# Nanobody design against aspartyl-tRNA amidotransferase from Acetobacteraceae

Target sequence: MSLREQITAATKSAMLARDAARTSTLRMIQARLKDTDIAARPSGVTEVPDAEIFAMLRSMIKSRRDSVTLYRQGGREELAAKEEAEIAVIEEFLPQTLTGPALDMGQASGVVKAALS

Starting nanobody, numbered sequentially: QVQLQESGGGLVQPGGSLRLSCAASGLDISYYFGSWYRQAPGKERELVATTTRLGLVTQYADSVKGRFTISRDNAKNTVSLQMNSLKPEDTAVYYCNLRKSYGRGAENYWGQGTQVTVSS

Predicted complex (target, then binder):
Amino acid sequence: MSLREQITAATKSAMLARDAARTSTLRMIQARLKDTDIAARPSGVTEVPDAEIFAMLRSMIKSRRDSVTLYRQGGREELAAKEEAEIAVIEEFLPQTLTGPALDMGQASGVVKAALS
Amino acid sequence: QVQLQESGGGLVQPGGSLRLSCAASGLDISYYFGSWYRQAPGKERELVATTTRLGLVTQYADSVKGRFTISRDNAKNTVSLQMNSLKPEDTAVYYCNLRKSYGRGAENYWGQGTQVTVSS
Repeated sequence: MSLREQITAATKSAMLARDAARTSTLRMIQARLKDTDIAARPSGVTEVPDAEIFAMLRSMIKSRRDSVTLYRQGGREELAAKEEAEIAVIEEFLPQTLTGPALDMGQASGVVKAALS
Repeated sequence: QVQLQESGGGLVQPGGSLRLSCAASGLDISYYFGSWYRQAPGKERELVATTTRLGLVTQYADSVKGRFTISRDNAKNTVSLQMNSLKPEDTAVYYCNLRKSYGRGAENYWGQGTQVTVSS
């Protein structure tokens, strides 16, 4: 099953489970993917490959991590937690090897090179 | 208190199979990436397989693709590694790892390891 198909199936599953917050996040992922596909059309691409979907997901996570930082600086822990819940949903489709600079190699004893090098 | 207990290691002949299991207590694994690492004598610990918190996406080291399968059962709080077509090069201590990439403080947990030996 392709990454695109997994996102669609997860959205349907969240709707059937009536998980409103998860559904909202999955719909945002699908909307961003549609925009990403549209942006690729001048290059002759109708649907971007998985590598571009991973890059899109990394960008969505970075935006949310920036928001968490601002919310915590302002004492808005509830809003920070909401952003982190959205990160958790996005990370269902982004393996830890592709989470980029947010992977903290210094916090795990015996951390191996495969995650970042 | 968080504990990860690996099991299922042992001695097996080349071409054989083993299934490793990692039972977690003291946390809900559904919030964590699940991974298996291995370390052979004199070598650095290397990532073998990883899966996202609901198991929707998996990645494997090139050396094990097509032979190993990572899986998770969040209801049973376990992560597993099915190892088929084992080779002497797979001989190592295998470690379960649970990692959460967000939240307050570092959350990166390791099991104590289980030995896998592939020898004729």

All structures were modeled, so every effect on binding is a prediction rather than a measurement.

## Round 1: F33Q

Engineered into the starting design, the CDR1 replacement F33Q tightened predicted binding. Phenylalanine had rested against target E91, P95, Q96 and T99. In an altered pose, glutamine kept the P95 and Q96 contacts and hydrogen-bonded to the Q96 backbone. The gain may reflect a polar side chain satisfying backbone groups in this target loop. F33Q was carried forward.

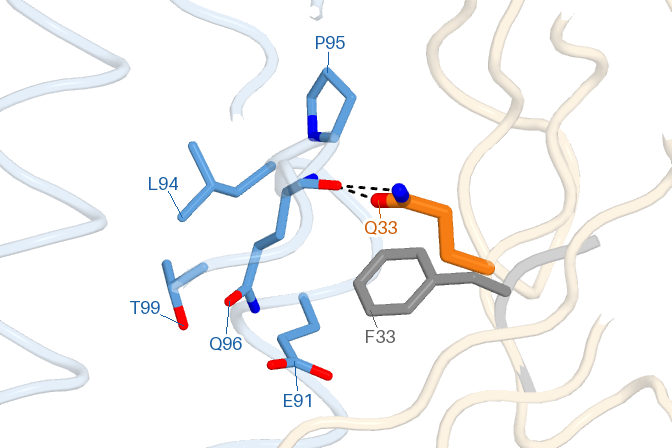
F33Q near target E91, P95, Q96 and T99, with the old side chain gray, the new one orange and target residues blue. In every panel, a dashed line is a polar contact in that particular model; the discussion ignores those that don't recur across predictions.

## Round 2: Q33S/V57R

Set against the best design so far, Q33S/V57R was predicted to bind far more weakly. No reliable complex emerged. Serine may be too short for Q33's hydrogen bond, and arginine put a charge where CDR2's V57 had met nonpolar target F93 and P95. Either could have been responsible.

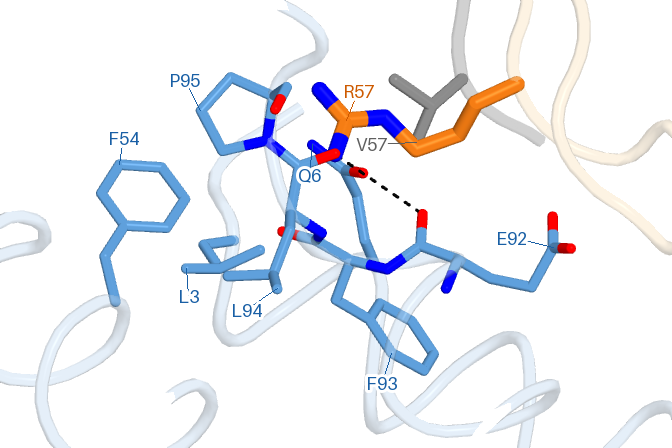
V57R near target F93, L94 and P95.

## Round 3: T52N/R99T

With T52N/R99T, binding was likely to be much poorer. The variant could not be placed with confidence. In CDR2, T52 had hydrogen-bonded to the target's E92 backbone and touched L94 and P95, while CDR3's R99 had lain against target L98. Asparagine lacks threonine's methyl group and threonine lacks arginine's reach, so both may have cost packing.

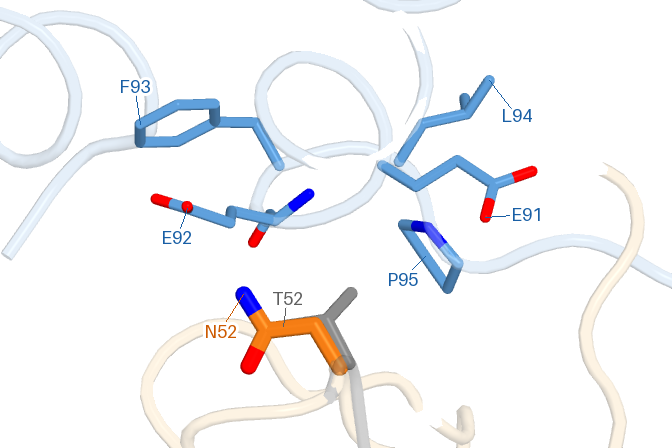
T52N near target E92, L94 and P95, with the variant superimposed on the earlier pose.

## Round 4: R53Q/V57T

The R53Q/V57T variant's predicted engagement with the target faded sharply. Its binding position was uncertain. These CDR2 replacements removed the charge behind R53's salt bridge with target E92 and introduced a hydroxyl where V57 had met target F93 and P95. Their effects could not be separated.

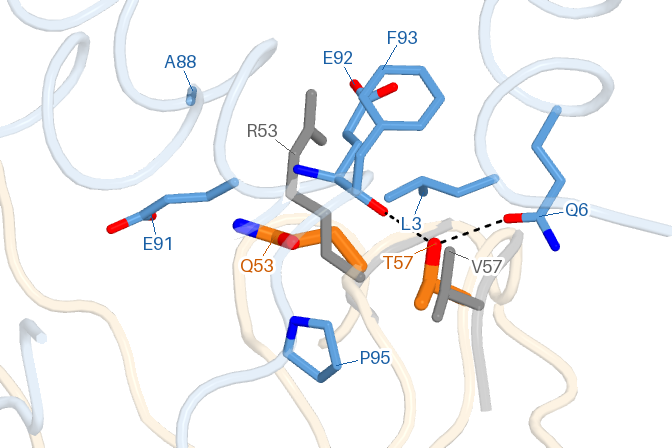
R53Q/V57T near target A88, E92, F93 and P95.

## Round 5: Y102N

The binder bearing Y102N underperformed the best design so far in predicted binding. The CDR3 tyrosine had covered I87, A88 and E91 on a target helix, whereas asparagine only grazed target R65 and E84. The binder moved, and its S101 and G103 lost backbone hydrogen bonds. This helix face appeared to need a larger side chain.

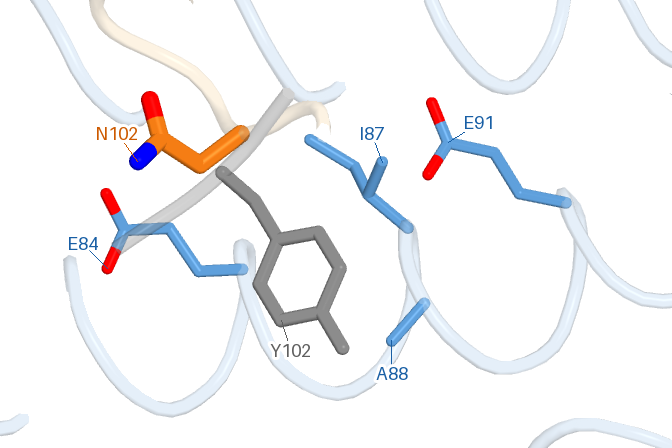
Y102N near target E84, I87, A88 and E91.

## Round 6: Y102W/N108F

Introduced together in CDR3, Y102W/N108F strengthened predicted binding. In the adjusted pose, tryptophan spanned target E84, I87 and A88 and hydrogen-bonded to E91. N108 had only brushed target L98 and A102, but phenylalanine settled against both, along with M105, V112 and A114. Burying more nonpolar surface probably helped, although neither replacement was tested alone. Both were carried forward.

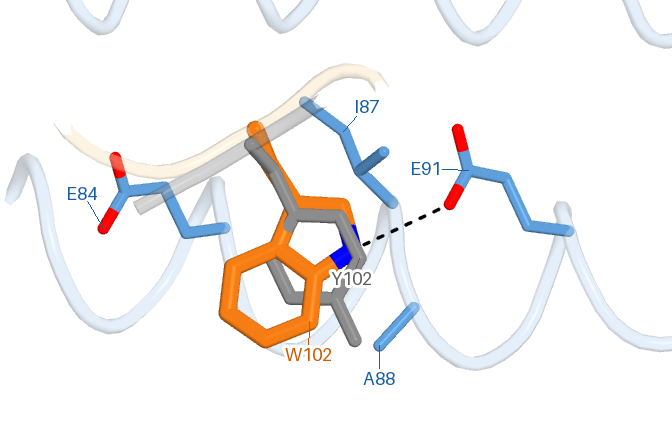
Y102W near target E84, I87, A88 and E91.

## Round 7: S101N

Compared with the best design so far, S101N showed inferior modeled binding. This CDR3 serine had hydrogen-bonded to target E91 through both backbone and side chain. Asparagine instead made a backbone bond to target R65, and the repositioned binder lost F108's contact with target L98. Serine's short hydroxyl seemed better matched to the glutamate.

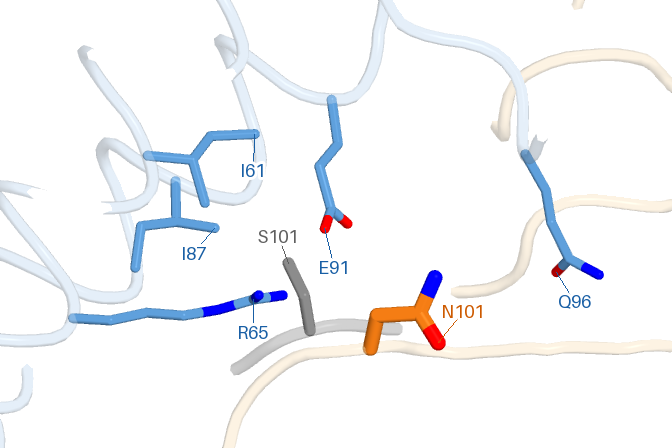
S101N near target R65, E91 and Q96.

## Round 8: S101V/Y109F

When S101V/Y109F was made in CDR3, expected binding was far poorer. Valine, which has no hydroxyl, only skimmed target A88 and E91. Y109 had leaned on target V111, but phenylalanine made just a glancing contact with target G110 as the binder moved. The lost E91 bonds were a plausible cause, though Y109F may have contributed.

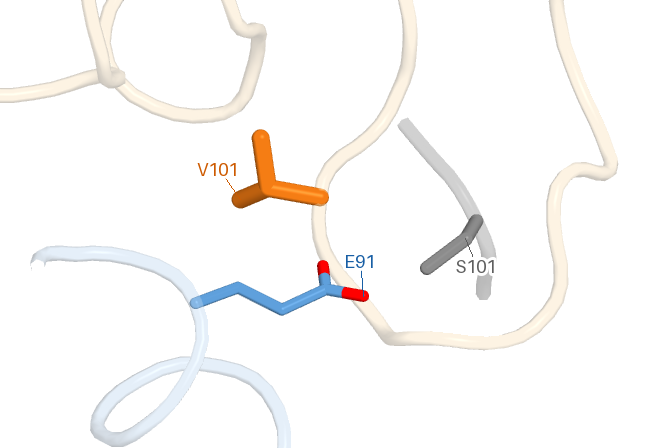
S101V near target E91, with the old binder superimposed on the new pose.

## Round 9: R99K/G103I

With R99K/G103I in CDR3, modeled engagement weakened greatly. Lysine preserved arginine's hydrogen bond to target Q96 and its contact with L98. Isoleucine lay against target E84 but lost glycine's backbone bonds to target R72 and E84, and binder W102 lost touch with E84. Crowding at position 103 was a possible cause, but lysine could not be excluded.

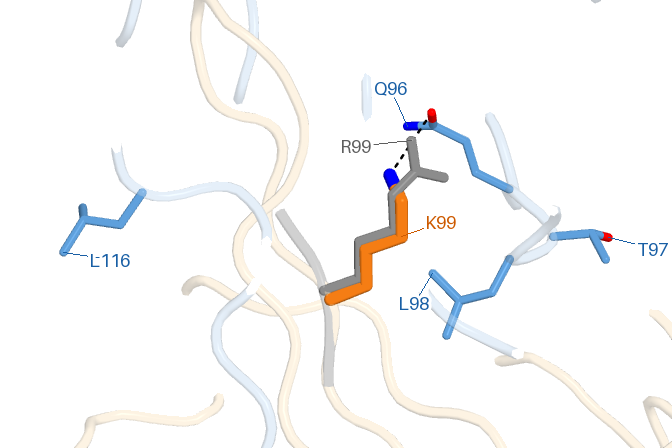
R99K near target Q96, T97 and L98.

## Round 10: W102Y/G103H

The binder bearing W102Y/G103H fell far behind the best design so far in predicted binding. As CDR3 resettled, tyrosine made only a backbone bond to target E91, losing tryptophan's coverage of the helix. Histidine rested on target R65 without glycine's backbone bonds. Since tyrosine had covered this helix in earlier designs, added bulk at 103 may have dislodged it.

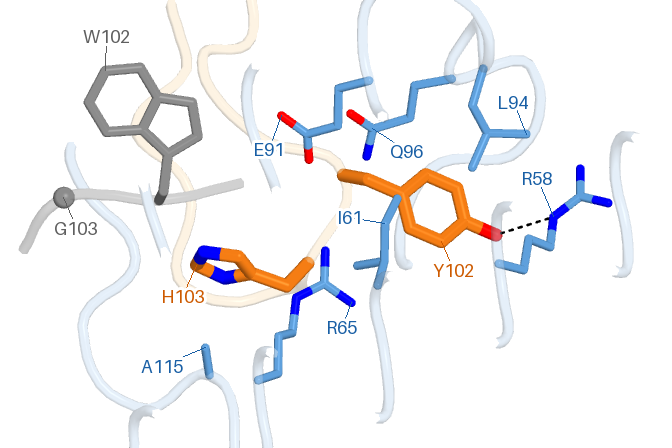
W102Y/G103H near target R65, E91 and Q96, with the old binder superimposed on the new pose.

## Round 11: E107Y

Added to the best design so far, E107Y tightened predicted binding. The CDR3 glutamate had made no lasting target contact, whereas tyrosine lay against A115 in a target loop. Trading an unpartnered charge for a ring able to cover nonpolar surface apparently outweighed a lost hydrogen bond between framework R45 and the target's G106 backbone. E107Y was carried forward.

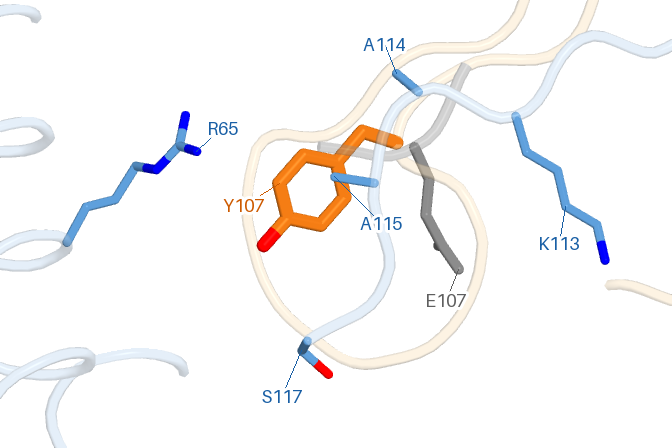
E107Y near target K113, A114 and A115.

## Round 12: S101G

Set against the best design so far, S101G was computed to bind much more weakly. Glycine lost serine's bonds to target E91 and its contact with R65, only grazing Q96. The binder shifted, and W102 left target E84 and I87. Because larger and smaller residues had both fared worse, serine's hydroxyl probably helped hold CDR3 in place.

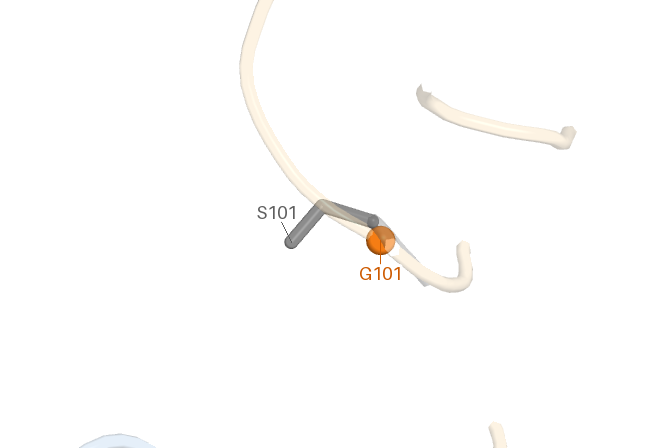
S101G, with the old binder superimposed on the new pose and no target residue near enough to draw.

## Round 13: K100R/G105L

With K100R/G105L, binding was expected to be far poorer. Neither CDR3 position had contributed much directly. Arginine lost lysine's faint contact with target E91, and leucine merely brushed target K113, A114 and A115. Meanwhile, binder W102 lost its contacts with target I87 and A88, suggesting an indirect effect on loop shape.

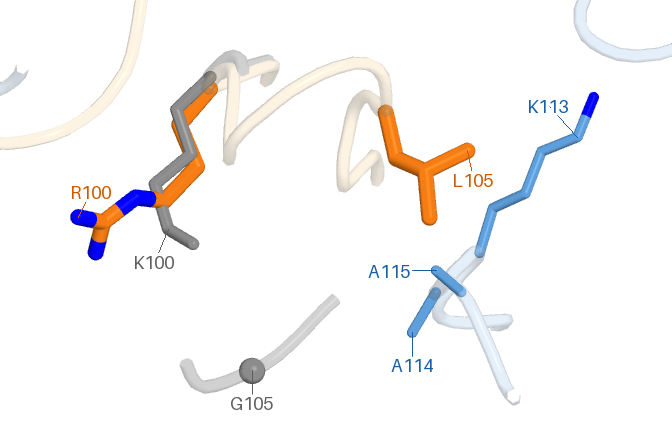
K100R/G105L near target K113, A114 and A115, with the old binder superimposed on the new pose.

## Round 14: L56R/G103S

The L56R/G103S variant's predicted engagement dropped steeply. Modeling gave no dependable arrangement. In CDR2, L56 had rested on target F93 and made a backbone bond to Q6, while CDR3's G103 had bonded to target E84. A charge replacing nonpolar packing, or a side chain replacing flexible glycine, could have disturbed the fit.

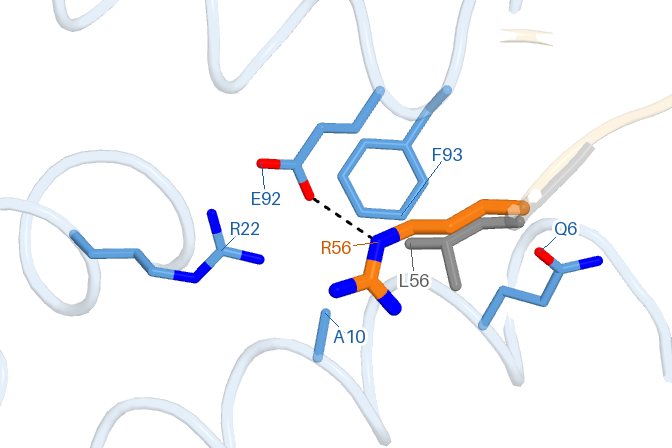
L56R near target Q6, R22 and F93.

## Round 15: Q33L/F108Y

The binder bearing Q33L/F108Y trailed the best design so far by a wide margin in predicted binding. Leucine still touched target P95 and Q96 but could not form glutamine's hydrogen bond. Tyrosine left phenylalanine's nonpolar patch of target L98, A102, V112 and A114 for L103 and K113, bonding to the D104 backbone. Each replacement may have mismatched the polarity of its site.

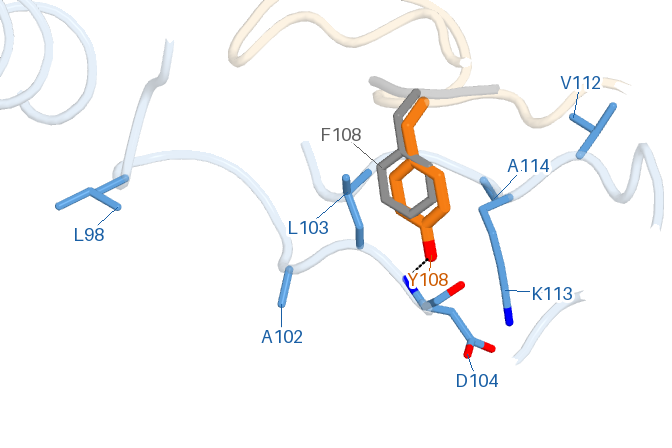
F108Y near target L98, A102, D104 and V112.

## Round 16: L56Y/V57L

Engineered into CDR2, L56Y/V57L greatly loosened predicted binding. No trustworthy complex was obtained. Both original residues had touched target F93, and V57 had also met P95. The replacements were largely nonpolar but bigger, so they may have overfilled this site.

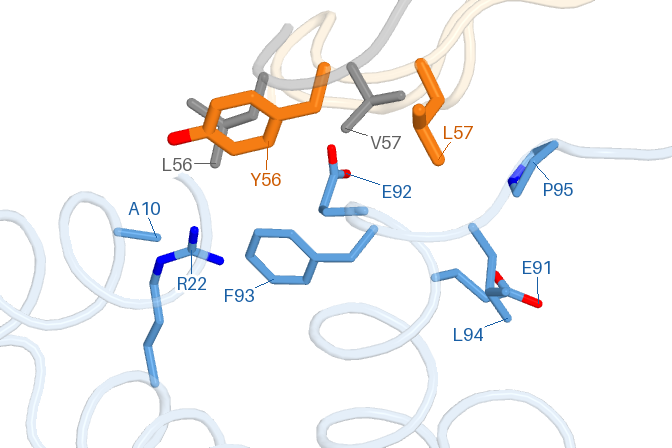
L56Y/V57L near target E92, F93 and P95.

## Round 17: R104G

Compared with the best design so far, R104G had far inferior modeled binding. The CDR3 arginine had formed a salt bridge with target E77, despite lying near the like-charged target R72. Glycine offered only a backbone bond to target E84, and in the changed pose binder S101 lost its backbone bond to target E91. The salt bridge was apparently worth the nearby repulsion.

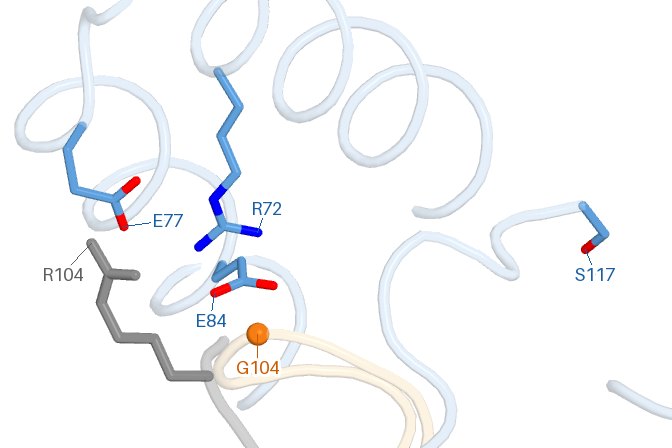
R104G near target R72, E77 and E84.

## Round 18: A106Y

With A106Y in CDR3, binding was likely to be much poorer. Alanine had touched target K113, whereas tyrosine reached target L98, A102 and V112 and formed a backbone bond with V112. However, the binder moved, and its T52, S101 and W102 lost interactions with target L94, E91 and E84, respectively. The ring may have competed for the patch that binder F108 already covered.

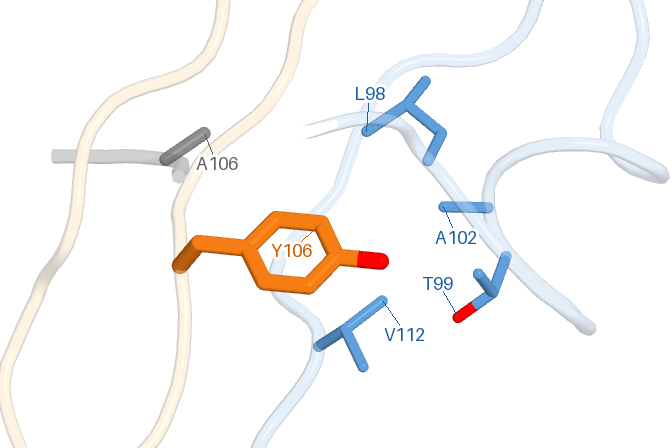
A106Y near target L98, A102 and V112, with the old binder superimposed on the new pose.

## What the predictions favor

The best design overall carried F33Q/Y102W/E107Y/N108F. Its interface was modeled with confidence, and it was predicted to bind far better than the starting nanobody.

Final sequence: QVQLQESGGGLVQPGGSLRLSCAASGLDISYYQGSWYRQAPGKERELVATTTRLGLVTQYADSVKGRFTISRDNAKNTVSLQMNSLKPEDTAVYYCNLRKSWGRGAYFYWGQGTQVTVSS

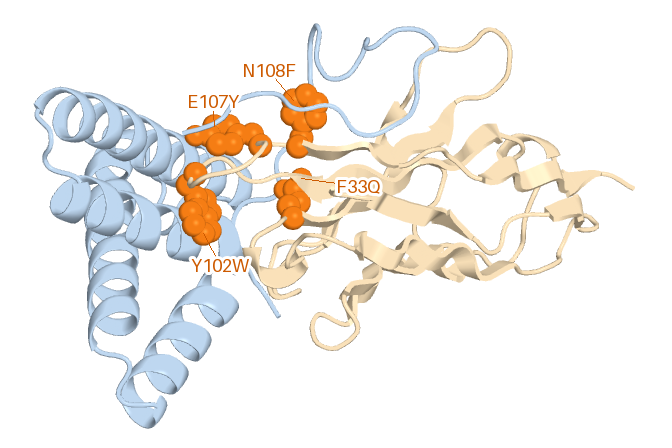
The final complex, with the target pale blue, the binder pale orange and side chains that differ from the start as orange spheres.

Along the target helix from E84 to E91, the predictions favored serine at binder position 101 to bond with E91, a large aromatic at 102, and glycine at 103. Arginine at 104 supplied the charge to pair with target E77.

The target's loops favored a polar side chain at binder position 33, where glutamine reached the Q96 backbone, and aromatics at 107 and 108 to cover nonpolar surface. In CDR2, the best design kept T52 and R53 against target E92, and the aliphatic L56 and V57 against F93. Evidence for these CDR2 residues, and for positions 103 and 108, came only from paired replacements.

The predictions argued against replacing S101, removing R104, adding bulk at 103 or 106, and placing charged or larger residues beside target F93. New contacts appeared to help only when the CDR3 anchors on the target helix survived.